The target is a methylated-DNA--protein-cysteine methyltransferase from Actinomycetes, and the binder is a nanobody, each numbered sequentially along the chain shown.

Target: MTQLDTAPARLSPAEPSVAEPPAASAVARLTTASPLGRIVVEGDGSAITRLEIERAGALSTDGLPDAPDDLTRRAVDQLGEYFSGSRHDIDVPVRLTGTRFQRAIWEGLRAIPFGATRSYGELGRDTGRATAGRAVGGAVGANPVPLIVPCHRVLASDQRITGYSAGDGVPTKVWLLDHEGIAHR

Starting nanobody: QVQLQESGGGLVQAGGSLRLSCAASGSIRVFVNTDWDRQAPGKQRELVATITGLGITKYADSVKGRFTISRDNAKNTVYLQMNSLKPEDTAVYYCNALKWLGVAGTKRYWGQGTQVTVSS

A model of the two together, with the target as the first chain:
Amino acid sequence: MTQLDTAPARLSPAEPSVAEPPAASAVARLTTASPLGRIVVEGDGSAITRLEIERAGALSTDGLPDAPDDLTRRAVDQLGEYFSGSRHDIDVPVRLTGTRFQRAIWEGLRAIPFGATRSYGELGRDTGRATAGRAVGGAVGANPVPLIVPCHRVLASDQRITGYSAGDGVPTKVWLLDHEGIAHR
Amino acid sequence: QVQLQESGGGLVQAGGSLRLSCAASGSIRVFVNTDWDRQAPGKQRELVATITGLGITKYADSVKGRFTISRDNAKNTVYLQMNSLKPEDTAVYYCNALKWLGVAGTKRYWGQGTQVTVSS
Repeated sequence: MTQLDTAPARLSPAEPSVAEPPAASAVARLTTASPLGRIVVEGDGSAITRLEIERAGALSTDGLPDAPDDLTRRAVDQLGEYFSGSRHDIDVPVRLTGTRFQRAIWEGLRAIPFGATRSYGELGRDTGRATAGRAVGGAVGANPVPLIVPCHRVLASDQRITGYSAGDGVPTKVWLLDHEGIAHR
Repeated sequence: QVQLQESGGGLVQAGGSLRLSCAASGSIRVFVNTDWDRQAPGKQRELVATITGLGITKYADSVKGRFTISRDNAKNTVYLQMNSLKPEDTAVYYCNALKWLGVAGTKRYWGQGTQVTVSS
């Protein structure tokens, strides 16, 4: 029994029946529902390269067909397990394109376990970036693969939420922190 | 595997109020959405109100301003507060929730329904 919503019919979840096959360099894409709204996951065949959580009901990929592969399906299945509480780590390869500084920060994010946090200052120091305080926040916000690269696990040193660039912003981050049992202000 | 149990239905005079409750057997925080639908005799089931995992609400035009959907995550319960009730609100009201199952898609779970009867 399909859900009925006042929004237009749309979500033929997960299955393009006539999508063109991806070329070797083409983007694999899978769009799915979640408690945070729709999520689209993209990859290059060997690694996940982008994740977007819908904002105000929209994804940047609206109007594009899904073209899933084994990796995007695996990522979506693991996200489902994460949301259900049966999985803490999302174990898929990622490929993060950015400056050397951004990649260092994003690697630092990947080391933060479920239920734990780092401050922006700690993250900077742990990645050898002691003089880059303001820039650390910018790199955290520029994370191309939220959830899998857990930028929601960064708080101010007094445990305050100072922002979130994915999904519907601060409410999305609050949901994730509460899901992981992380105290926040 | 999700069980939903409605309560709070009954007979009420026009202009009155009722609060419906939908108790879930597990955490409601992880649902994609939870909806109240209704079905009047001889009519198709219609969506009345929805609340998303982030707490965003939407309403059918026929109930906007009179009905409020809300939730209490600690009690795993979703509510429908119905004010200024009219005879045309008479229906069986169904709680239903959408759970995401990953690549397998989504599954919607339904309660058994609770009768609301509004007399003139």

All structures and changes in binding described here are computed, and none is confirmed by measurement.

In the starting design, CDR3 places Trp100 between the target's Thr32–Ser34 stretch and the helix carrying Val76, Leu79, Gly80 and Phe83, with hydrogen bonds to Thr32 and the Ala33 backbone. Nearby, binder Val103 rests on that helix at Arg73, Val76 and Asp77. In CDR1, Arg29 hydrogen-bonds to target Trp175 and His179, and Val32 lies against target Ser34. In CDR2, Leu54 meets target Leu36, Asp168 and Trp175. Each trial mutates the reference, the best nanobody so far.

Under Leu54→Met, Trp100→Arg and Arg108→Met, binding is predicted to be severely impaired. No reliable pose emerges. Arg108 only grazes target Thr2, so the likelier causes are reshaping Leu54 or putting a charge into Trp100's largely nonpolar surroundings.

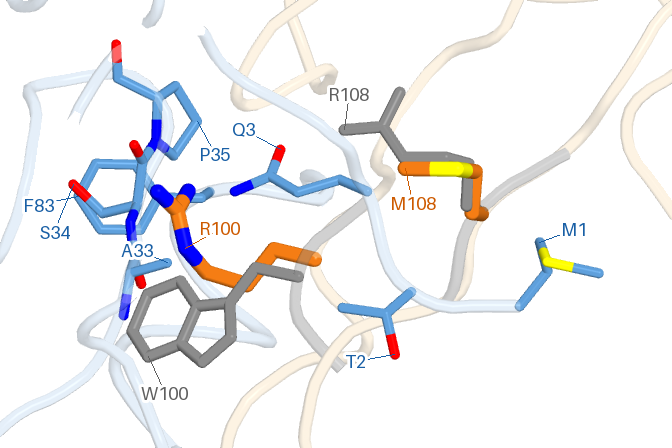
Trp100→Arg and Arg108→Met on the earlier pose near target Met1–Gln3, Ala33–Pro35 and Phe83, with old side chains gray, new ones orange and target residues blue. In every panel, a dashed line is a polar contact in that particular model; the text goes by what most predictions agree on, which may be fewer bonds.

Consider Arg29→Thr, which tends to worsen predicted binding. Threonine keeps the backbone hydrogen bond to target Trp175 but loses the bond to His179, and the nanobody shifts. Either the lost bond or a poor fit of the branched side chain could be responsible.

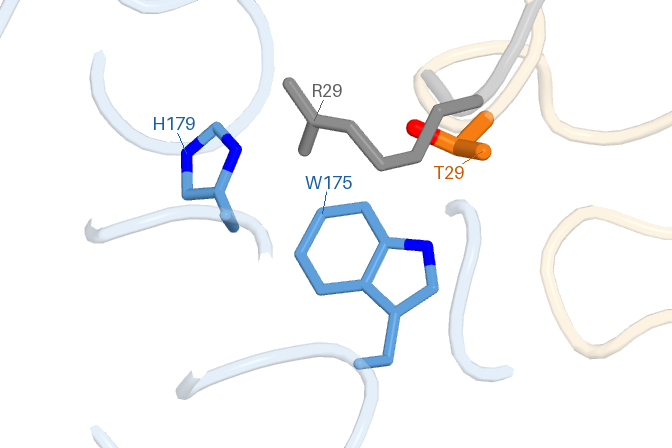
Arg29→Thr with target Trp175 and His179.

Under Phe31→Tyr and Thr106→Ala, the interface is expected to become weaker. Position 31 in CDR1 still only brushes target Pro35, while position 106 in CDR3 loses a faint touch on Ala33. The cost seems indirect: the pose moves, and Trp100 loses its hydrogen bond to target Ala33 and its packing against Ser34 and Phe83.

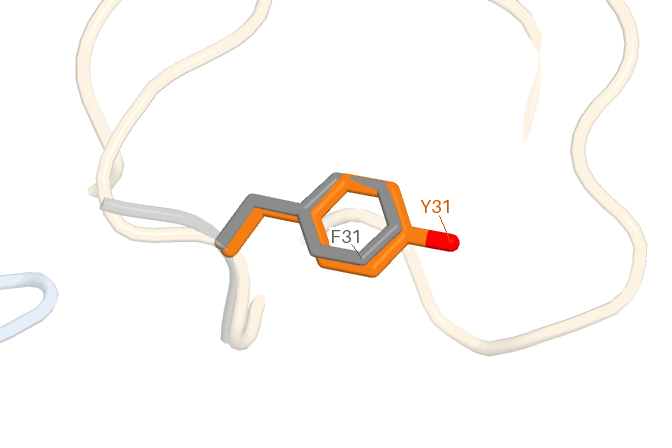
Phe31→Tyr, with no target residue near enough to draw.

The short version for Leu54→Tyr, Lys58→Ala and Arg108→Thr: much worse predicted binding. The model finds no convincing placement. Lys58 and Arg108 have little or no target contact, so suspicion falls on fitting a bulky, polar ring into Leu54's place beside target Leu36 and Trp175.

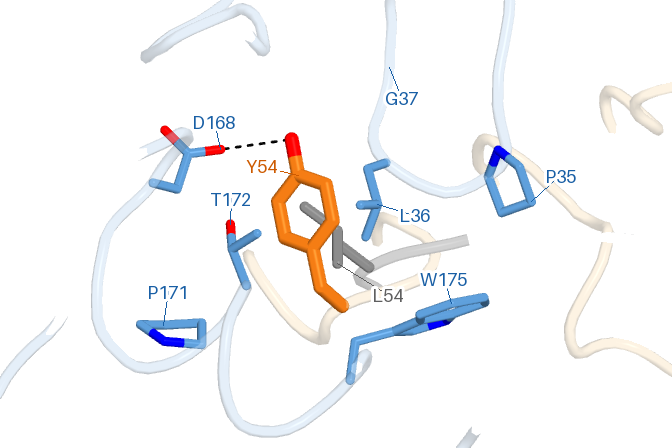
Leu54→Tyr near target Pro35, Leu36, Asp168, Thr172 and Trp175.

Taken on its own, Phe31→Met appears to favor binding in the model. Methionine, like phenylalanine, hardly reaches target Pro35, but neighboring binder Val30 now packs against target Trp175. A flexible side chain may let CDR1 settle closer. This variant becomes the reference.

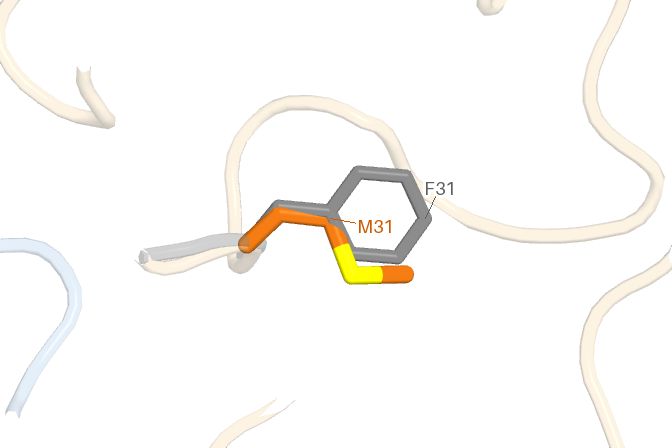
Phe31→Met, with no target residue within drawing range.

Under Ile56→Leu and Gly102→Pro, computed binding is impaired. Position 56 stays marginal to target Asp168, while proline reaches Glu81 and the pose shifts. Leu54 gains a backbone hydrogen bond with target Pro35, but Arg29 loses its backbone bond to Trp175 and Val30 its packing there. Trp100 trades target Ala33 for Val76. Stiffening CDR3 may thus disturb CDR1's grip.

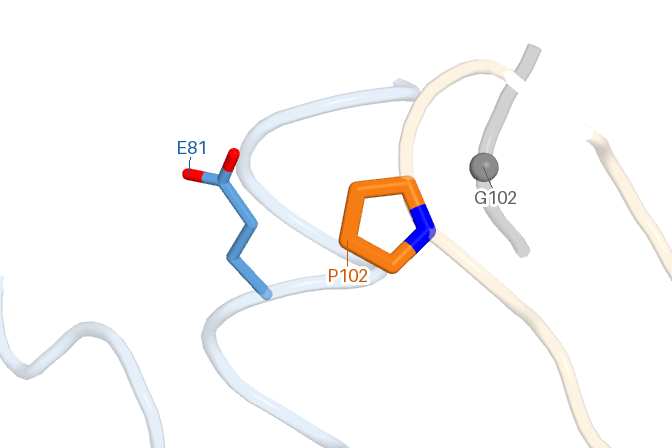
Gly102→Pro by target Glu81, with the old binder laid onto the new pose.

Consider Val32→Ile with Trp100→Asn, a pair predicted to improve binding greatly. Isoleucine adds target Ala33 to the existing Ser34 contact. Asparagine gives up tryptophan's broad packing yet keeps the hydrogen bonds to target Thr32 and Ala33, and Leu54 gains a backbone bond with Pro35. Shedding bulk may let the loops seat better, although the two mutations cannot be credited separately. Both enter the reference.

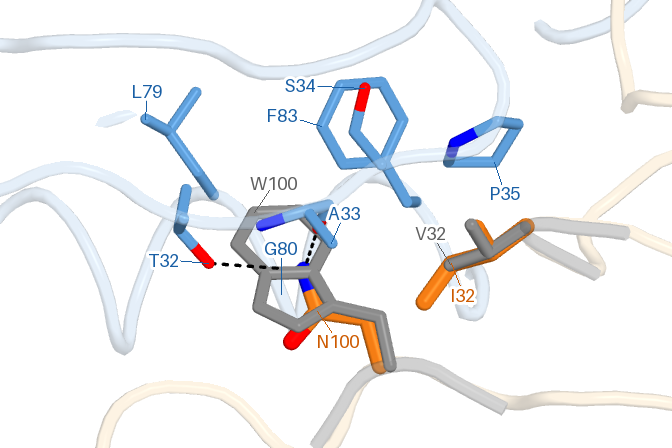
Trp100→Asn and Val32→Ile with target Thr32–Pro35, Leu79, Gly80 and Phe83.

Under Arg29→Ser, Gly102→Ser and Ala104→Ser, the interface is predicted to become far weaker. No dependable pose remains. The set removes arginine's packing on target Trp175 and His179 and adds hydroxyls at two small CDR3 positions skirting Asp77. This trial alone cannot assign the blame.

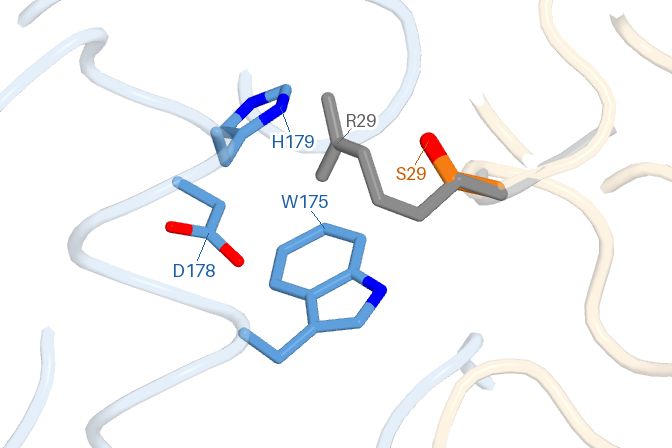
Arg29→Ser on the earlier pose, near target Trp175, Asp178 and His179.

The short version for Leu54→Val, Lys99→Tyr and Leu101→Pro: likely much worse binding in the model. Again the placement is uncertain. Valine may be too short to span target Leu36, Asp168 and Trp175. Lys99 and Leu101 only skim target Ser84 and Asp77, but their replacements could reshape CDR3.

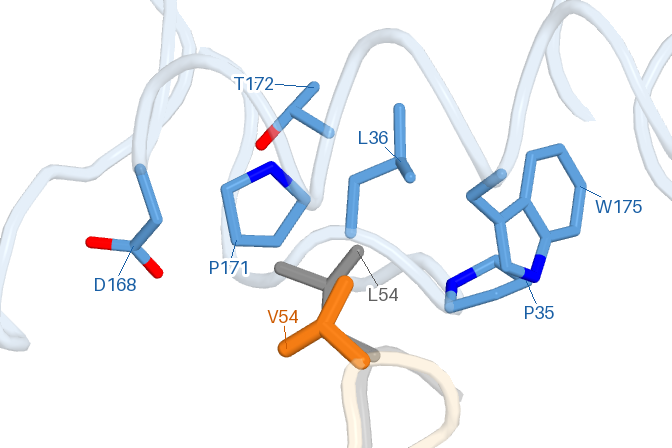
Leu54→Val on the earlier pose, near target Pro35, Leu36, Asp168 and Trp175.

Taken together, Arg29→Gln, Leu54→Phe and Asn100→Tyr appear to disfavor computed binding strongly. Glutamine adds a hydrogen bond to the target's Trp175 backbone but leaves His179. Phenylalanine exchanges target Asp168 for Thr172 and loses the backbone bond with Pro35. Tyrosine recovers much of the original tryptophan's packing, and binder Gly53 gains a bond to target Trp175. Added contacts evidently need not mean a better fit.

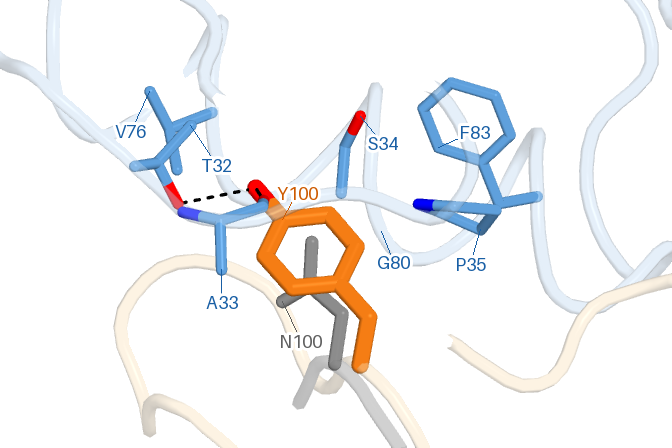
Asn100→Tyr with target Thr32–Pro35, Val76, Gly80 and Phe83.

Under Gly53→Arg and Leu54→Tyr, modelled binding is badly impaired. No trustworthy pose is found. Gly53 lies next to target Pro35 and Trp175, so two large side chains here probably crowd the CDR2 turn away from the surface.

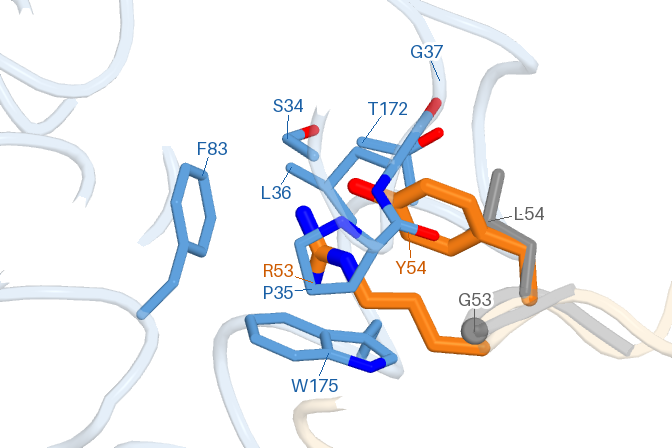
Leu54→Tyr and Gly53→Arg on the earlier pose, near target Ser34–Gly37, Phe83 and Trp175.

Consider Ile32→Val, Leu98→Thr and Asn100→Leu, which together tend to improve predicted binding. The restored valine holds both target Ala33 and Ser34, while position 98 in CDR3 has no lasting contact before or after. Leucine replaces asparagine's hydrogen bonds with packing on target Ala33 and Gly80, and the Gly53 backbone bonds to target Trp175. A medium nonpolar side chain plausibly suits those small residues, though its effect is not isolated. All three mutations carry forward.

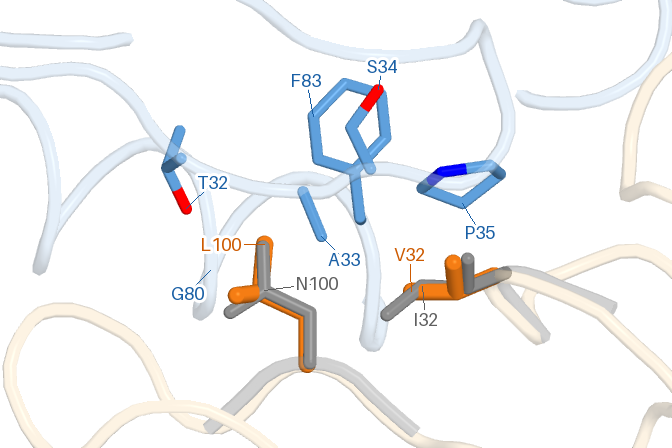
Asn100→Leu and Ile32→Val with target Thr32–Pro35, Gly80 and Phe83.

Under Arg29→Ser, the interface is expected to become neither stronger nor weaker. Serine loses the packing on target Trp175 and His179 but retains the backbone bond to Trp175. Arginine's length therefore seems dispensable here, and threonine's earlier penalty may reflect its branching or the different reference. Arg29 stays.

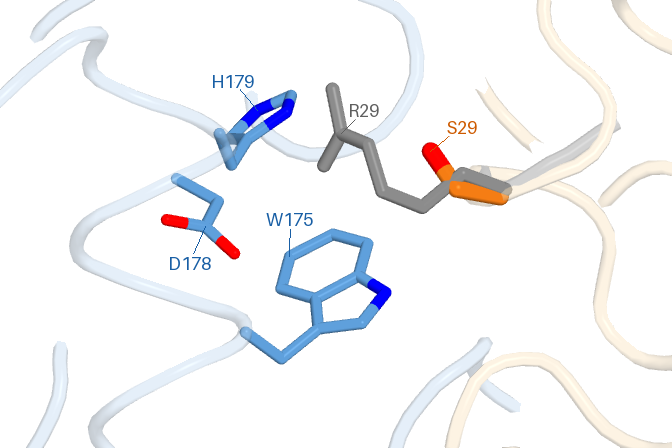
Arg29→Ser with target Trp175, Asp178 and His179.

The short version for Leu101→Ile and Gly102→Leu: worse predicted binding. Position 101 loses its light touch on target Asp77, and Leu102 merely grazes Asp77 and Glu81. Although Arg29 gains a bond to target His179, Leu100 leaves Gly80 and Val103 stops packing on Val76 and Asp77. CDR3 seems to be eased off the helix.

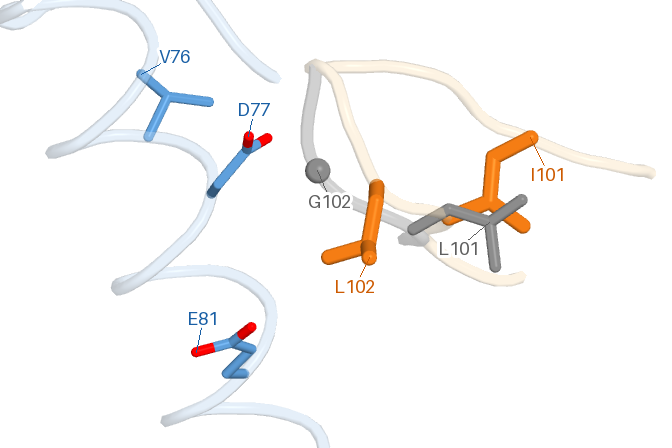
Gly102→Leu and Leu101→Ile with target Val76, Asp77 and Glu81.

Taken on its own, Gly53→Ser appears to disfavor modelled binding. Glycine's backbone bonds to target Pro35 and Trp175 give way to packing on Pro35 and a side-chain bond to Trp175. Leu54 also loses its Pro35 bond and its Asp168 contact. Even a small side chain seems to spoil the close backbone approach.

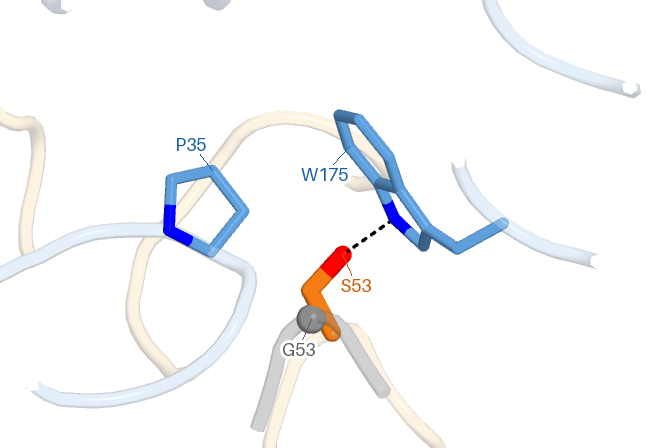
Gly53→Ser with target Pro35 and Trp175.

Under Gly102→His, predicted binding is sharply impaired. Where glycine lightly skirts target Thr32, Val76 and Asp77, histidine leans on Glu81, and Val103 loses its packing against Val76 and Asp77. This single mutation suggests that glycine's small size or backbone freedom keeps the loop near the helix.

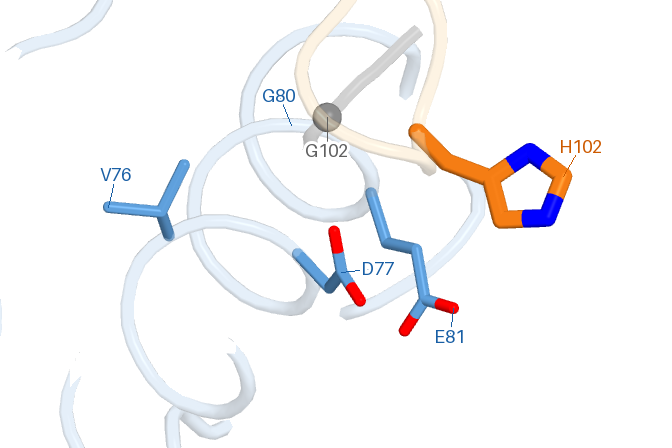
Gly102→His with target Val76, Asp77, Gly80 and Glu81.

Consider Val103→Ala, which tends to leave computed binding alone. Alanine still meets target Arg73 and Val76 and keeps the backbone hydrogen bond to Asp77. Losing the packing on Asp77, along with Leu100's contact on target Ala33, costs little, so loop placement may matter more than bulk. Val103 is retained.

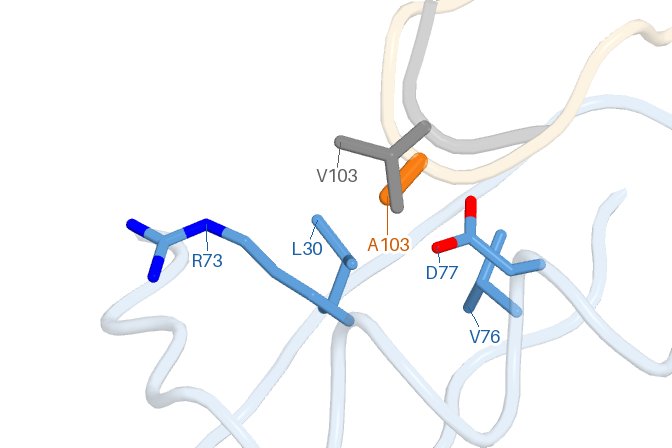
Val103→Ala with target Leu30, Arg73, Val76 and Asp77.

The best design differs from the start by Phe31→Met, Leu98→Thr and Trp100→Leu. It has a confidently modelled interface and is predicted to bind far better.

Final nanobody: QVQLQESGGGLVQAGGSLRLSCAASGSIRVMVNTDWDRQAPGKQRELVATITGLGITKYADSVKGRFTISRDNAKNTVYLQMNSLKPEDTAVYYCNATKLLGVAGTKRYWGQGTQVTVSS

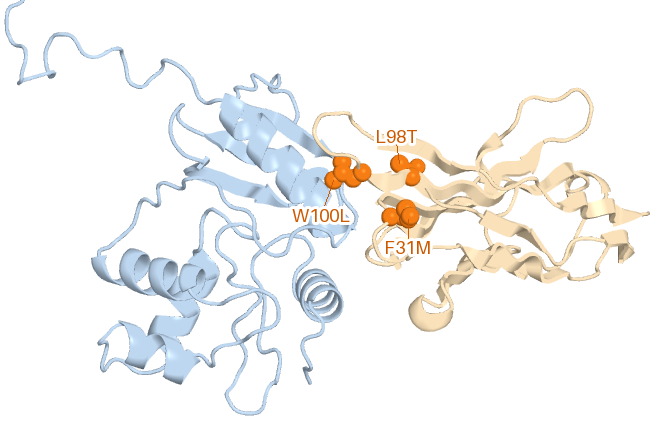
The final complex, with the target pale blue, the binder pale orange and side chains that differ from the start as orange spheres.

For this target, the predictions favor compact side chains that let the binder's backbone come close. Around target Pro35 and Trp175, they favor Gly53 and Leu54 with their backbone hydrogen bonds, the leucine also covering target Leu36 and Asp168. Every replacement of Leu54 fares poorly, though always alongside other mutations. In CDR1, position 29 supplies a backbone bond to target Trp175 with either arginine or serine, and Val30 packs there, apparently helped by Met31. Valine at binder position 32 suffices for target Ala33 and Ser34.

In CDR3, the favored designs carry leucine or asparagine at 100, glycine at 102, and valine or alanine at 103 against the target's Arg73–Asp77 helix face. The predictions argue against side chains at binder positions 53 and 102, more tentatively against large rings at 54 and 100, and against any added contact that costs the loops their close fit.